Researcher: The target is the HicA toxin of a Dyadobacter toxin-antitoxin system: MKARKSKDIQKALQKQGFESFTEKDHHQLHYLVVDGKKQAIFTYVGKAPLSPELMDTLSGQLQLSEEKMAESFFSGRLNPEKYVGMLREKEIIG
The starting nanobody is: QVQLVETGGGLVQAGGSLRLSCVASGGLSDDLFVGWFRQAPGKERDFVAGIALRSGDTYYQDSVKGRFTISRDNAKNTVYLQMNSLKPEDTAVYYCKAFSPVSPDNPEDINVWGRGTLVTVSS

Backbone model:
């Protein structure tokens, strides 16, 4: 995985249908919303840039096991319907 | 390693209350997020409620908002889910999960589930 800045991670999550709760001081909780329902897909991230190793960890929390799909997700090239479709195919969401 | 144990599940009549406890071996660091999730038979594991331990900020699924309350005890080693006005639709195995932020400042990657506790709400 490429190393990424927090701003680029947040932008990618928003494109894919994630909403965030801004914590008072530190970390942001992001959760996937599909059809108005909070799904059991969460990331809990700090504001610091993430190394390639930490991006692998984050991708795992997002159920992105394939590196090509994960890179497309974070670059903003992944169609949100493809991400949600993958989660449904794996029976992770309904 | 952190291990989570859920307690407080059981059989209760509709309209009743239960309090679930999530106890962490070795305590709970303030930088963790702790969530309650539930899985009904034949369904995916759904989000119920969560708490960011440092800020105390809480998050709820719309279907439980106003009925369920997540909180942390004063000793900071247990997270509770107070469930009021229970409905048959709340019947599920309830799991707690703890995870650390993805950050260079976090040397340990906590990402653990408890084993679950069954809640049955009869009509």
Where do they meet?

Modeller: Every structure and outcome here is a computed prediction rather than an experimental finding. Numbering runs sequentially along each chain, with no antibody scheme. The nanobody covers a sheet carrying the target's Phe21, Leu29, Phe42 and Tyr44. Its CDR3 pairs backbone to backbone with target Tyr44 and Gly46 and reaches a helix bearing target Leu54, Thr57, Leu58 and Gln61. Its framework meets a loop containing target Lys37 and Lys38.

Researcher: With F33N/S100Y, is predicted binding tightened or loosened?

Modeller: Loosened greatly, by the look of it. Binder Phe33 in CDR1 rests on target Leu29 and Tyr44, while binder Ser100 in CDR3 only grazes the target. The variant cannot be placed with confidence, so there are no new contacts to read. Lost hydrophobic cover or crowding by the tyrosine could be responsible. The start remains the running best.

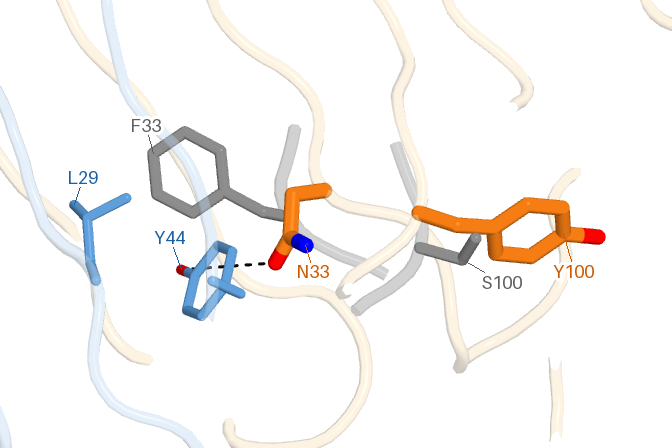
F33N/S100Y beside target Leu29 and Tyr44, with old side chains gray, new ones orange and target residues blue. Here and below, any dashes link polar atoms that lie close in one sampled model; a bond that most other predictions lack is treated as absent in the text.

Researcher: Does the D109N variant still hold onto the target as well as before?

Modeller: Yes, about as well, in the prediction. Binder Asp109 in CDR3 brushes target Thr57, and asparagine brushes that and target Gln61. The charge seems dispensable at this fringe. The backbone hydrogen bond from binder Val102 to target Gly46 drops out without evident cost. The change is not kept.

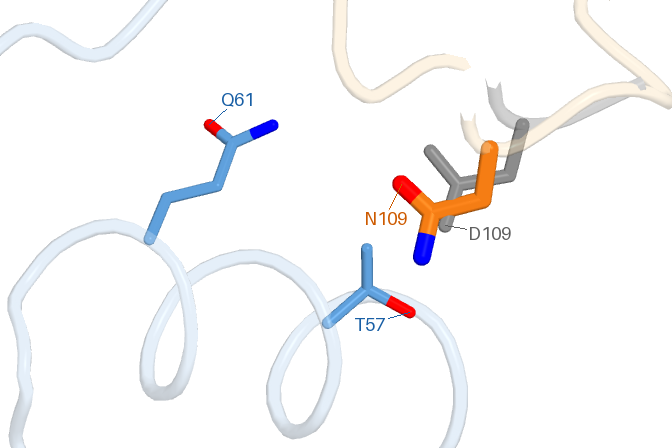
D109N with target Thr57 and Gln61.

Researcher: Where does S103F stand relative to the running best?

Modeller: Behind it in predicted binding. Binder Ser103 in CDR3 lies lightly against target Leu50 and Leu54, whereas phenylalanine presses on target His27, Val45 and Gly46. New contacts appear elsewhere too, but binder Pro101 leaves target His27 and binder Val102 loses its bond to target Gly46. The ring may be displacing its own loop, and serine stays.

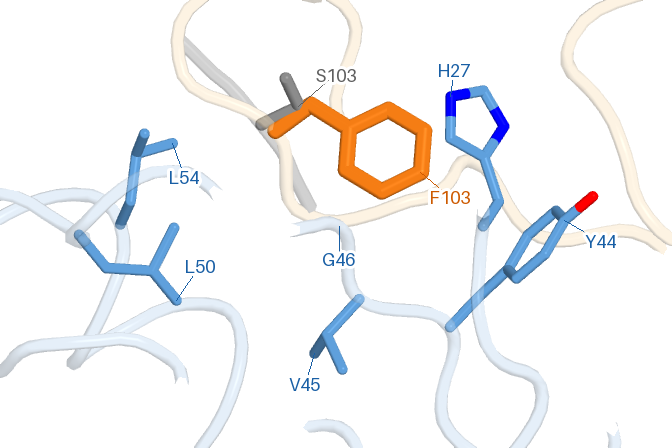
S103F among target His27, Tyr44, Val45, Gly46, Leu50 and Leu54.

Researcher: Does D31T tighten or loosen binding?

Modeller: Seemingly neither, as modelled. Binder position 31 in CDR1 only skims target Tyr44, whether aspartate or threonine, so there is probably little to gain or lose. The running best is unchanged.

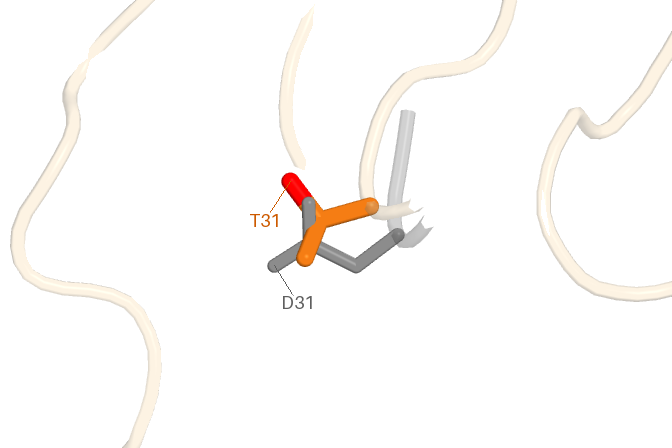
D31T, with no target residue near enough to be drawn.

Researcher: With F99I, does the nanobody hold on as well as before?

Modeller: Yes, it is predicted to hold about equally. Binder Phe99 in CDR3 sits against target Phe42, Thr43 and Tyr44. Isoleucine reaches these and target Gln61 only lightly, yet nothing much is lost, suggesting that this hydrophobic spot needs no aromatic ring. Phenylalanine remains in the running best.

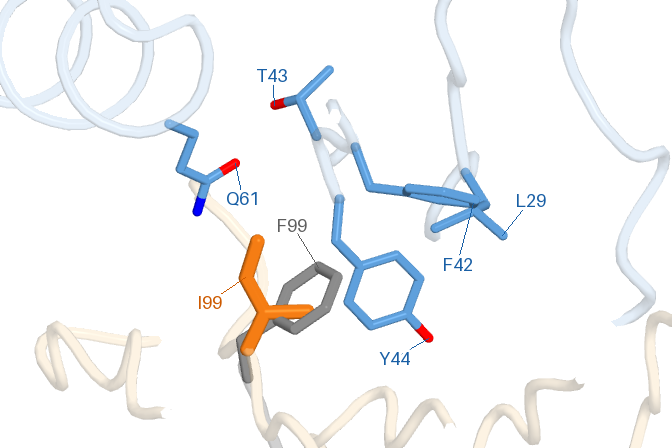
F99I with target Leu29, Phe42, Thr43, Tyr44 and Gln61.

Researcher: How does S103Y compare with the running best?

Modeller: It falls behind in computed binding. The binder's tyrosine adds only glancing contact with target His27 and Gly46 to serine's light touch on target Leu50 and Leu54. Those contacts don't explain the loss, but with both aromatics faring worse, this part of CDR3 seems to prefer something small. Serine stays.

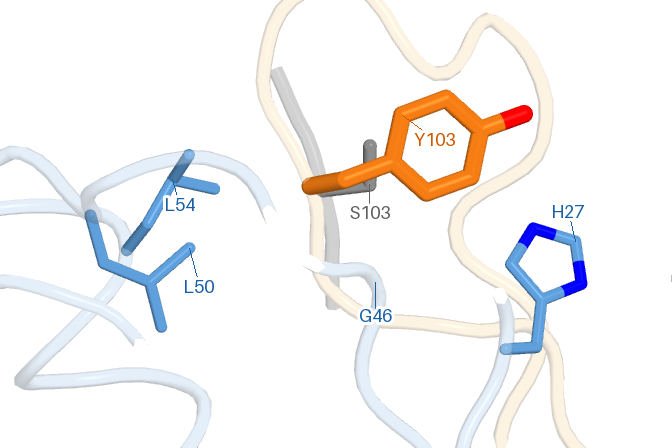
S103Y with target His27, Gly46, Leu50 and Leu54.

Researcher: With D57E/P101V, is binding tightened or loosened?

Modeller: Tightened, the prediction says. In CDR2, binder Asp57 hardly reaches the target, while the longer glutamate lies against target Phe21. In CDR3, valine keeps proline's contacts with target His27 and Tyr44 and adds target Val45, plausibly because a branched residue suits a strand-like stretch. Binder Arg54 also gains a salt bridge to target Asp25, and binder Ser100 a backbone hydrogen bond to target Gln61. The credit can't be divided, and both changes enter the running best.

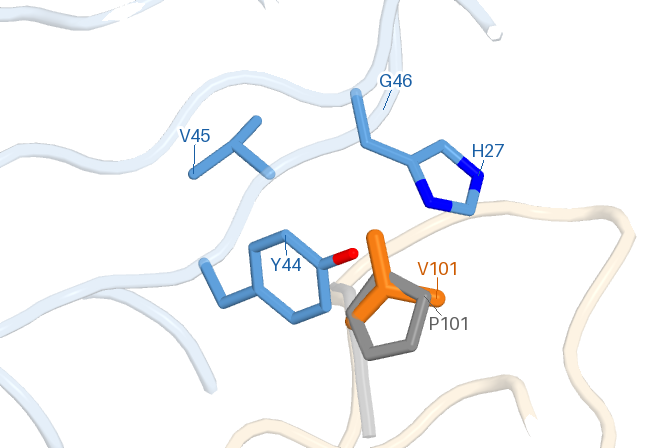
P101V with target His27, Tyr44, Val45 and Gly46.

Researcher: Does the S55F variant keep its hold?

Modeller: Yes, much as before, in the model. Binder Ser55 in CDR2 hydrogen-bonds to target Glu23, and phenylalanine gives that up to lean on target His26. One interaction perhaps offsets the other. The change is not carried forward.

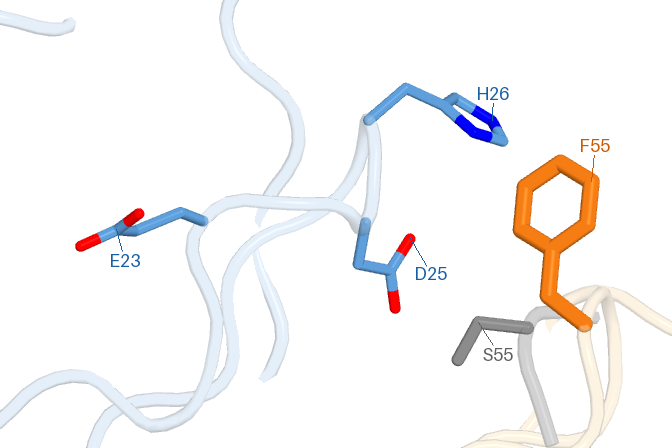
S55F with target Glu23, Asp25 and His26.

Researcher: Where does F33R stand against the running best?

Modeller: Far behind in predicted binding. Binder Phe33 covers target Leu29, Phe42 and Tyr44. Arginine retains target Tyr44 and forms a salt bridge with target Glu23, but abandons the other two, and binder Ser55 loses its packing against that glutamate. An ion pair is apparently poor compensation for uncovering this hydrophobic patch. Phenylalanine stays.

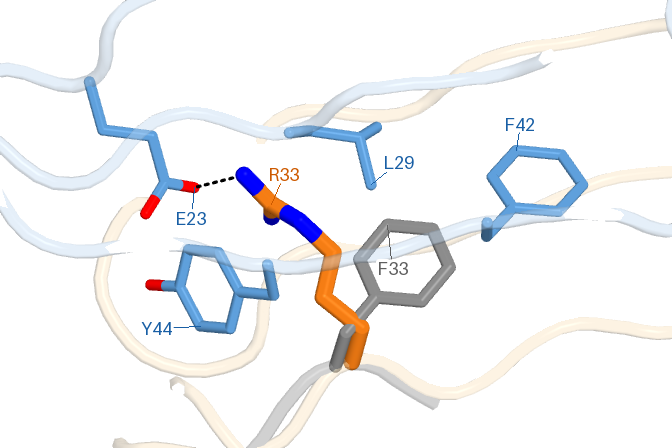
F33R with target Glu23, Leu29, Phe42 and Tyr44.

Researcher: Is binding tighter or looser with L32M?

Modeller: Neither, as far as the prediction shows. At binder position 32 in CDR1, leucine and methionine are similarly hydrophobic and both just graze target Tyr44. The bond from binder Ser100 to target Gln61 disappears with no clear penalty. Leucine is retained.

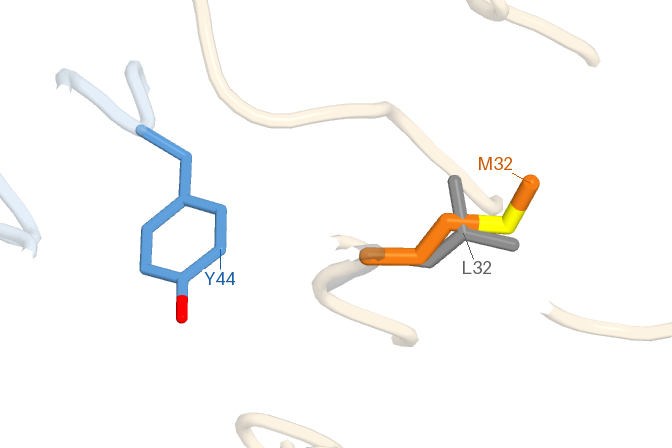
L32M beside target Tyr44.

Researcher: Does D31N/V102L hold on as well as before?

Modeller: Yes, and it is predicted to hold better. Binder position 31 stays peripheral, near target His27 and Tyr44. In CDR3, Leu102 preserves valine's backbone bonds to target Tyr44 and Gly46 and nestles against target Leu50, Thr57 and Leu58, though no longer target Leu54. Binder Tyr59 gains a hydrogen bond to target Glu23 and binder Tyr60 a backbone one to target Lys38, while binder Arg54's salt bridge and binder Ser100's bond go. Leucine may fill the hydrophobic hollow better, but it isn't tested alone. Both changes join the running best.

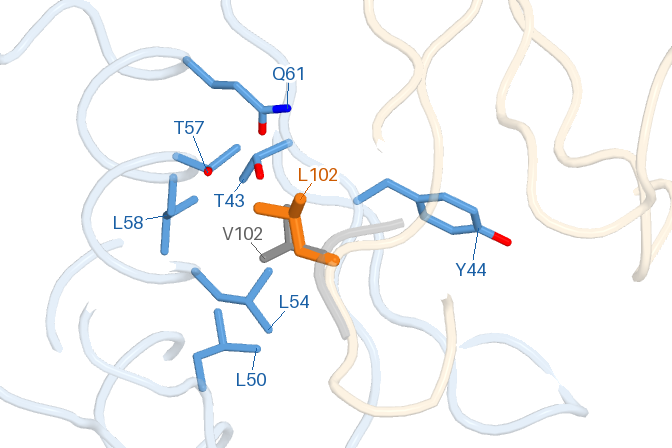
V102L with target Thr43, Tyr44, Leu50, Leu54, Thr57, Leu58 and Gln61.

Researcher: How does E57D/F99Q stand relative to the running best?

Modeller: Far behind, as computed. The shortened binder residue 57 moves from target Glu23 to target Lys24. Binder Gln99 hydrogen-bonds to target Gln61 and the backbone of target Phe42, but lacks phenylalanine's packing on target Thr43 and Tyr44. The whole pose shifts, breaking the framework salt bridge between binder Asp46 and target Lys37. A polar group on a hydrophobic surface is a plausible cause, though the aspartate may contribute. Neither is kept.

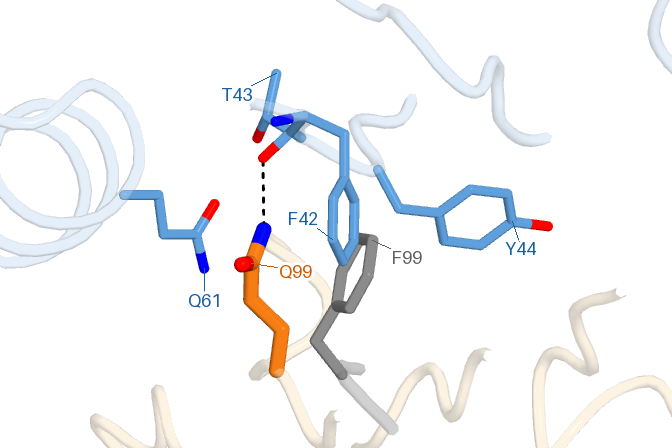
F99Q with target Phe42, Thr43, Tyr44 and Gln61.

Researcher: With A52P/L102V, does binding tighten or loosen?

Modeller: It loosens, going by the prediction. In CDR2, proline sits more firmly than binder Ala52 on target Glu23 and Tyr44. Binder Val102 keeps the backbone pairing and regains target Leu54, but binder Tyr60 loses its bond to target Lys38. This fits a preference for leucine at 102, although proline could equally be straining CDR2. Both are dropped.

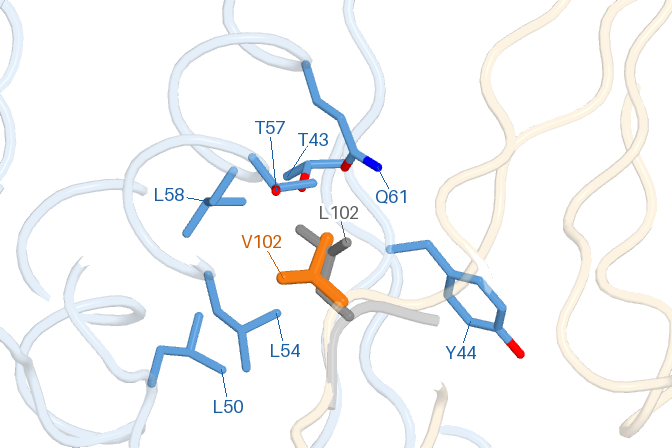
L102V with target Thr43, Tyr44, Leu50, Leu54, Thr57, Leu58 and Gln61.

Researcher: Does R54L/S100F hold the target as well as before?

Modeller: No, its predicted hold is much weaker. Binder Arg54 in CDR2 lies against target Asp25, and leucine turns to target His27 instead. Binder Phe100, like serine, only brushes target Tyr44. The bonds from binder Tyr59 to target Glu23 and binder Tyr60 to target Lys38 vanish. Removing a positive charge near acidic residues may hurt, and so may bulk at 100. Neither change stays.

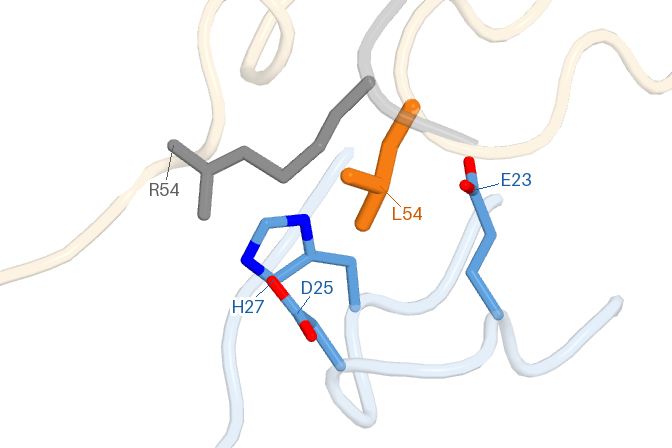
R54L with target Glu23, Asp25 and His27.

Researcher: Where does S55I/F99Y stand against the running best?

Modeller: Behind it, by prediction. Binder Ile55 keeps serine's contact with target Glu23 but not with target Lys24. Binder Tyr99 still packs against target Phe42 but lets go of target Thr43 and Tyr44. The hydroxyl may fit poorly on this hydrophobic patch, though the isoleucine can't be excluded. The running best stands.

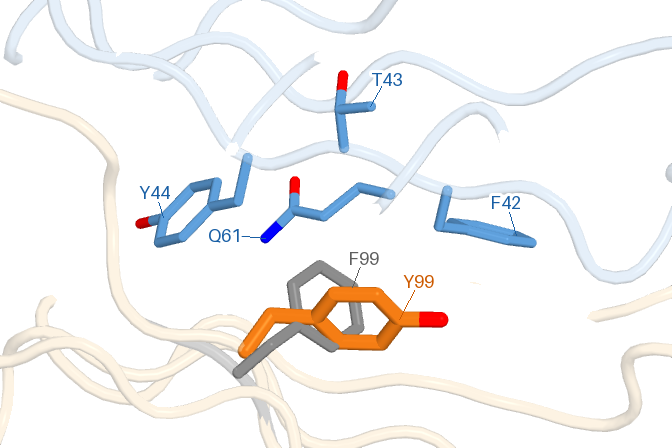
F99Y with target Phe42, Thr43, Tyr44 and Gln61.

Researcher: Is binding tightened or loosened by F33T/A52L?

Modeller: Seemingly neither, in the model. Binder Thr33 keeps only target Tyr44 of phenylalanine's three partners. Binder Leu52, however, spreads over target Phe21, Glu23, Leu29 and Tyr44, where alanine had little contact. Leucine probably covers what the ring vacates, suggesting that the patch needs hydrophobic cover but can take it from either position. The pair is not adopted.

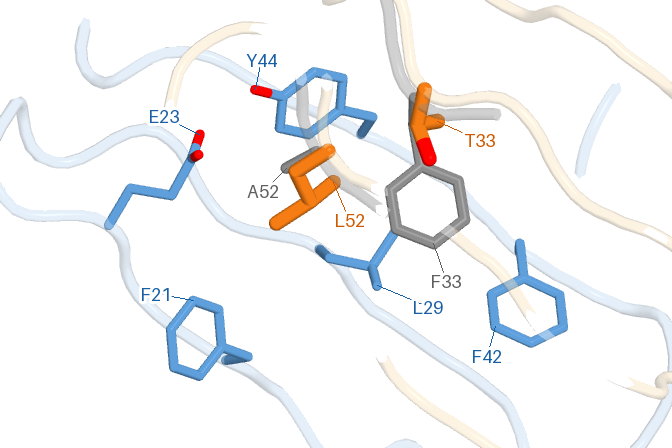
F33T/A52L with target Phe21, Glu23, Leu29, Phe42 and Tyr44.

Researcher: With F99L, does the nanobody hold on as well as before?

Modeller: Yes, and more tightly, as predicted. Binder Leu99 keeps phenylalanine's contacts with target Phe42, Thr43 and Tyr44 and adds target Gln61. Isoleucine touches the same residues only lightly, so leucine's branching farther from the backbone likely gives the snugger fit. As a lone change it earns the credit, and it enters the running best.

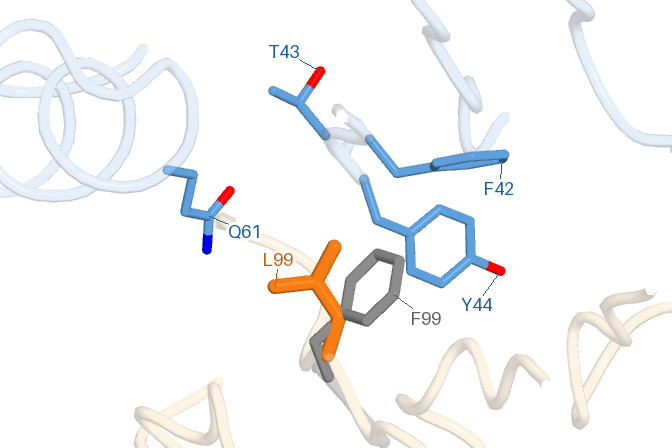
F99L with target Phe42, Thr43, Tyr44 and Gln61.

Researcher: How does L32Y/R54Y compare with the running best?

Modeller: It is far behind in predicted binding. Binder Tyr32, like leucine, scarcely meets target Tyr44. Binder Tyr54 trades arginine's contact with target Asp25 for target His26, and binder Glu57 comes off target Phe21. Both designs lacking Arg54 fare badly, hinting that its charge matters, but each carries a second change. Neither tyrosine is kept.

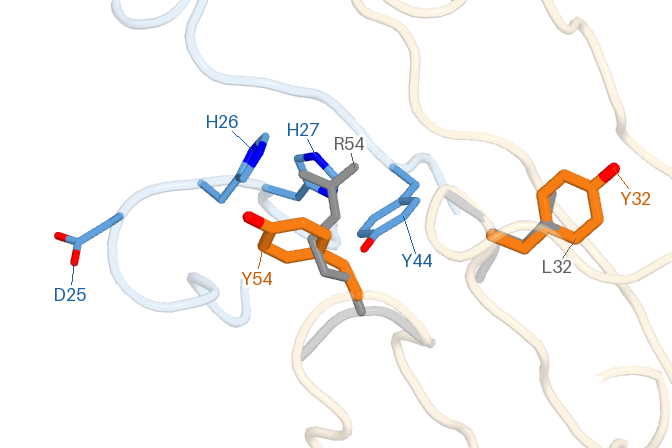
L32Y/R54Y with target Asp25, His26, His27 and Tyr44.

Researcher: Which design is best overall?

Modeller: The one carrying D31N/D57E/F99L/P101V/V102L, predicted to bind far better than the start, with a confidently modelled interface.
Its sequence is: QVQLVETGGGLVQAGGSLRLSCVASGGLSDNLFVGWFRQAPGKERDFVAGIALRSGETYYQDSVKGRFTISRDNAKNTVYLQMNSLKPEDTAVYYCKALSVLSPDNPEDINVWGRGTLVTVSS

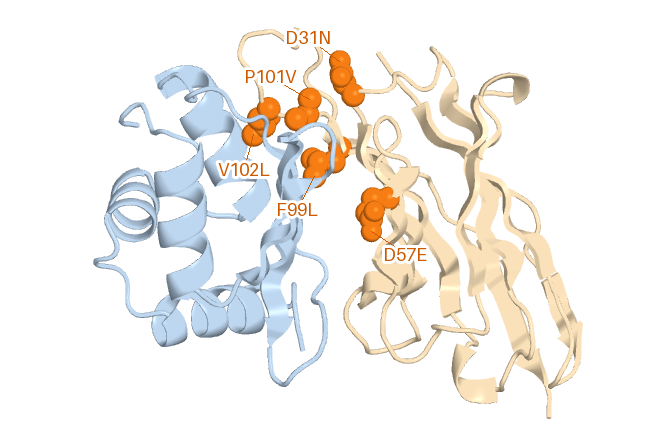
The final complex, with the target pale blue, the binder pale orange and side chains that differ from the start as orange spheres.

Researcher: What does this target want from a binder?

Modeller: The predictions favor a CDR3 whose backbone pairs with target Tyr44 and Gly46 and whose side chains are medium-sized and aliphatic. That means binder Leu99 on target Phe42 through Tyr44, binder Val101 by target His27 and Val45, and binder Leu102 against target Leu50, Thr57 and Leu58. The evidence is cleanest for Leu99, since the other two arrive with companion changes.

They also favor hydrophobic cover over target Leu29 and Tyr44, from binder Phe33 or perhaps a leucine at 52. Binder Arg54 near target Asp25, and binder Glu57 and Tyr59 near target Phe21 and Glu23, appear worth keeping. The framework adds binder Phe37 and Phe47 on target Phe42 and binder Asp46 opposite target Lys37, though none of those is varied. Binder positions 31, 32 and 109 tolerate modest swaps.

The predictions argue against aromatics at binder 103 and arginine at 33. More tentatively, because the changes come in pairs, they disfavor polar groups at binder 99, large rings at 100 and giving up Arg54. A new hydrogen bond or salt bridge does not appear to repay lost packing on the target's hydrophobic sheet.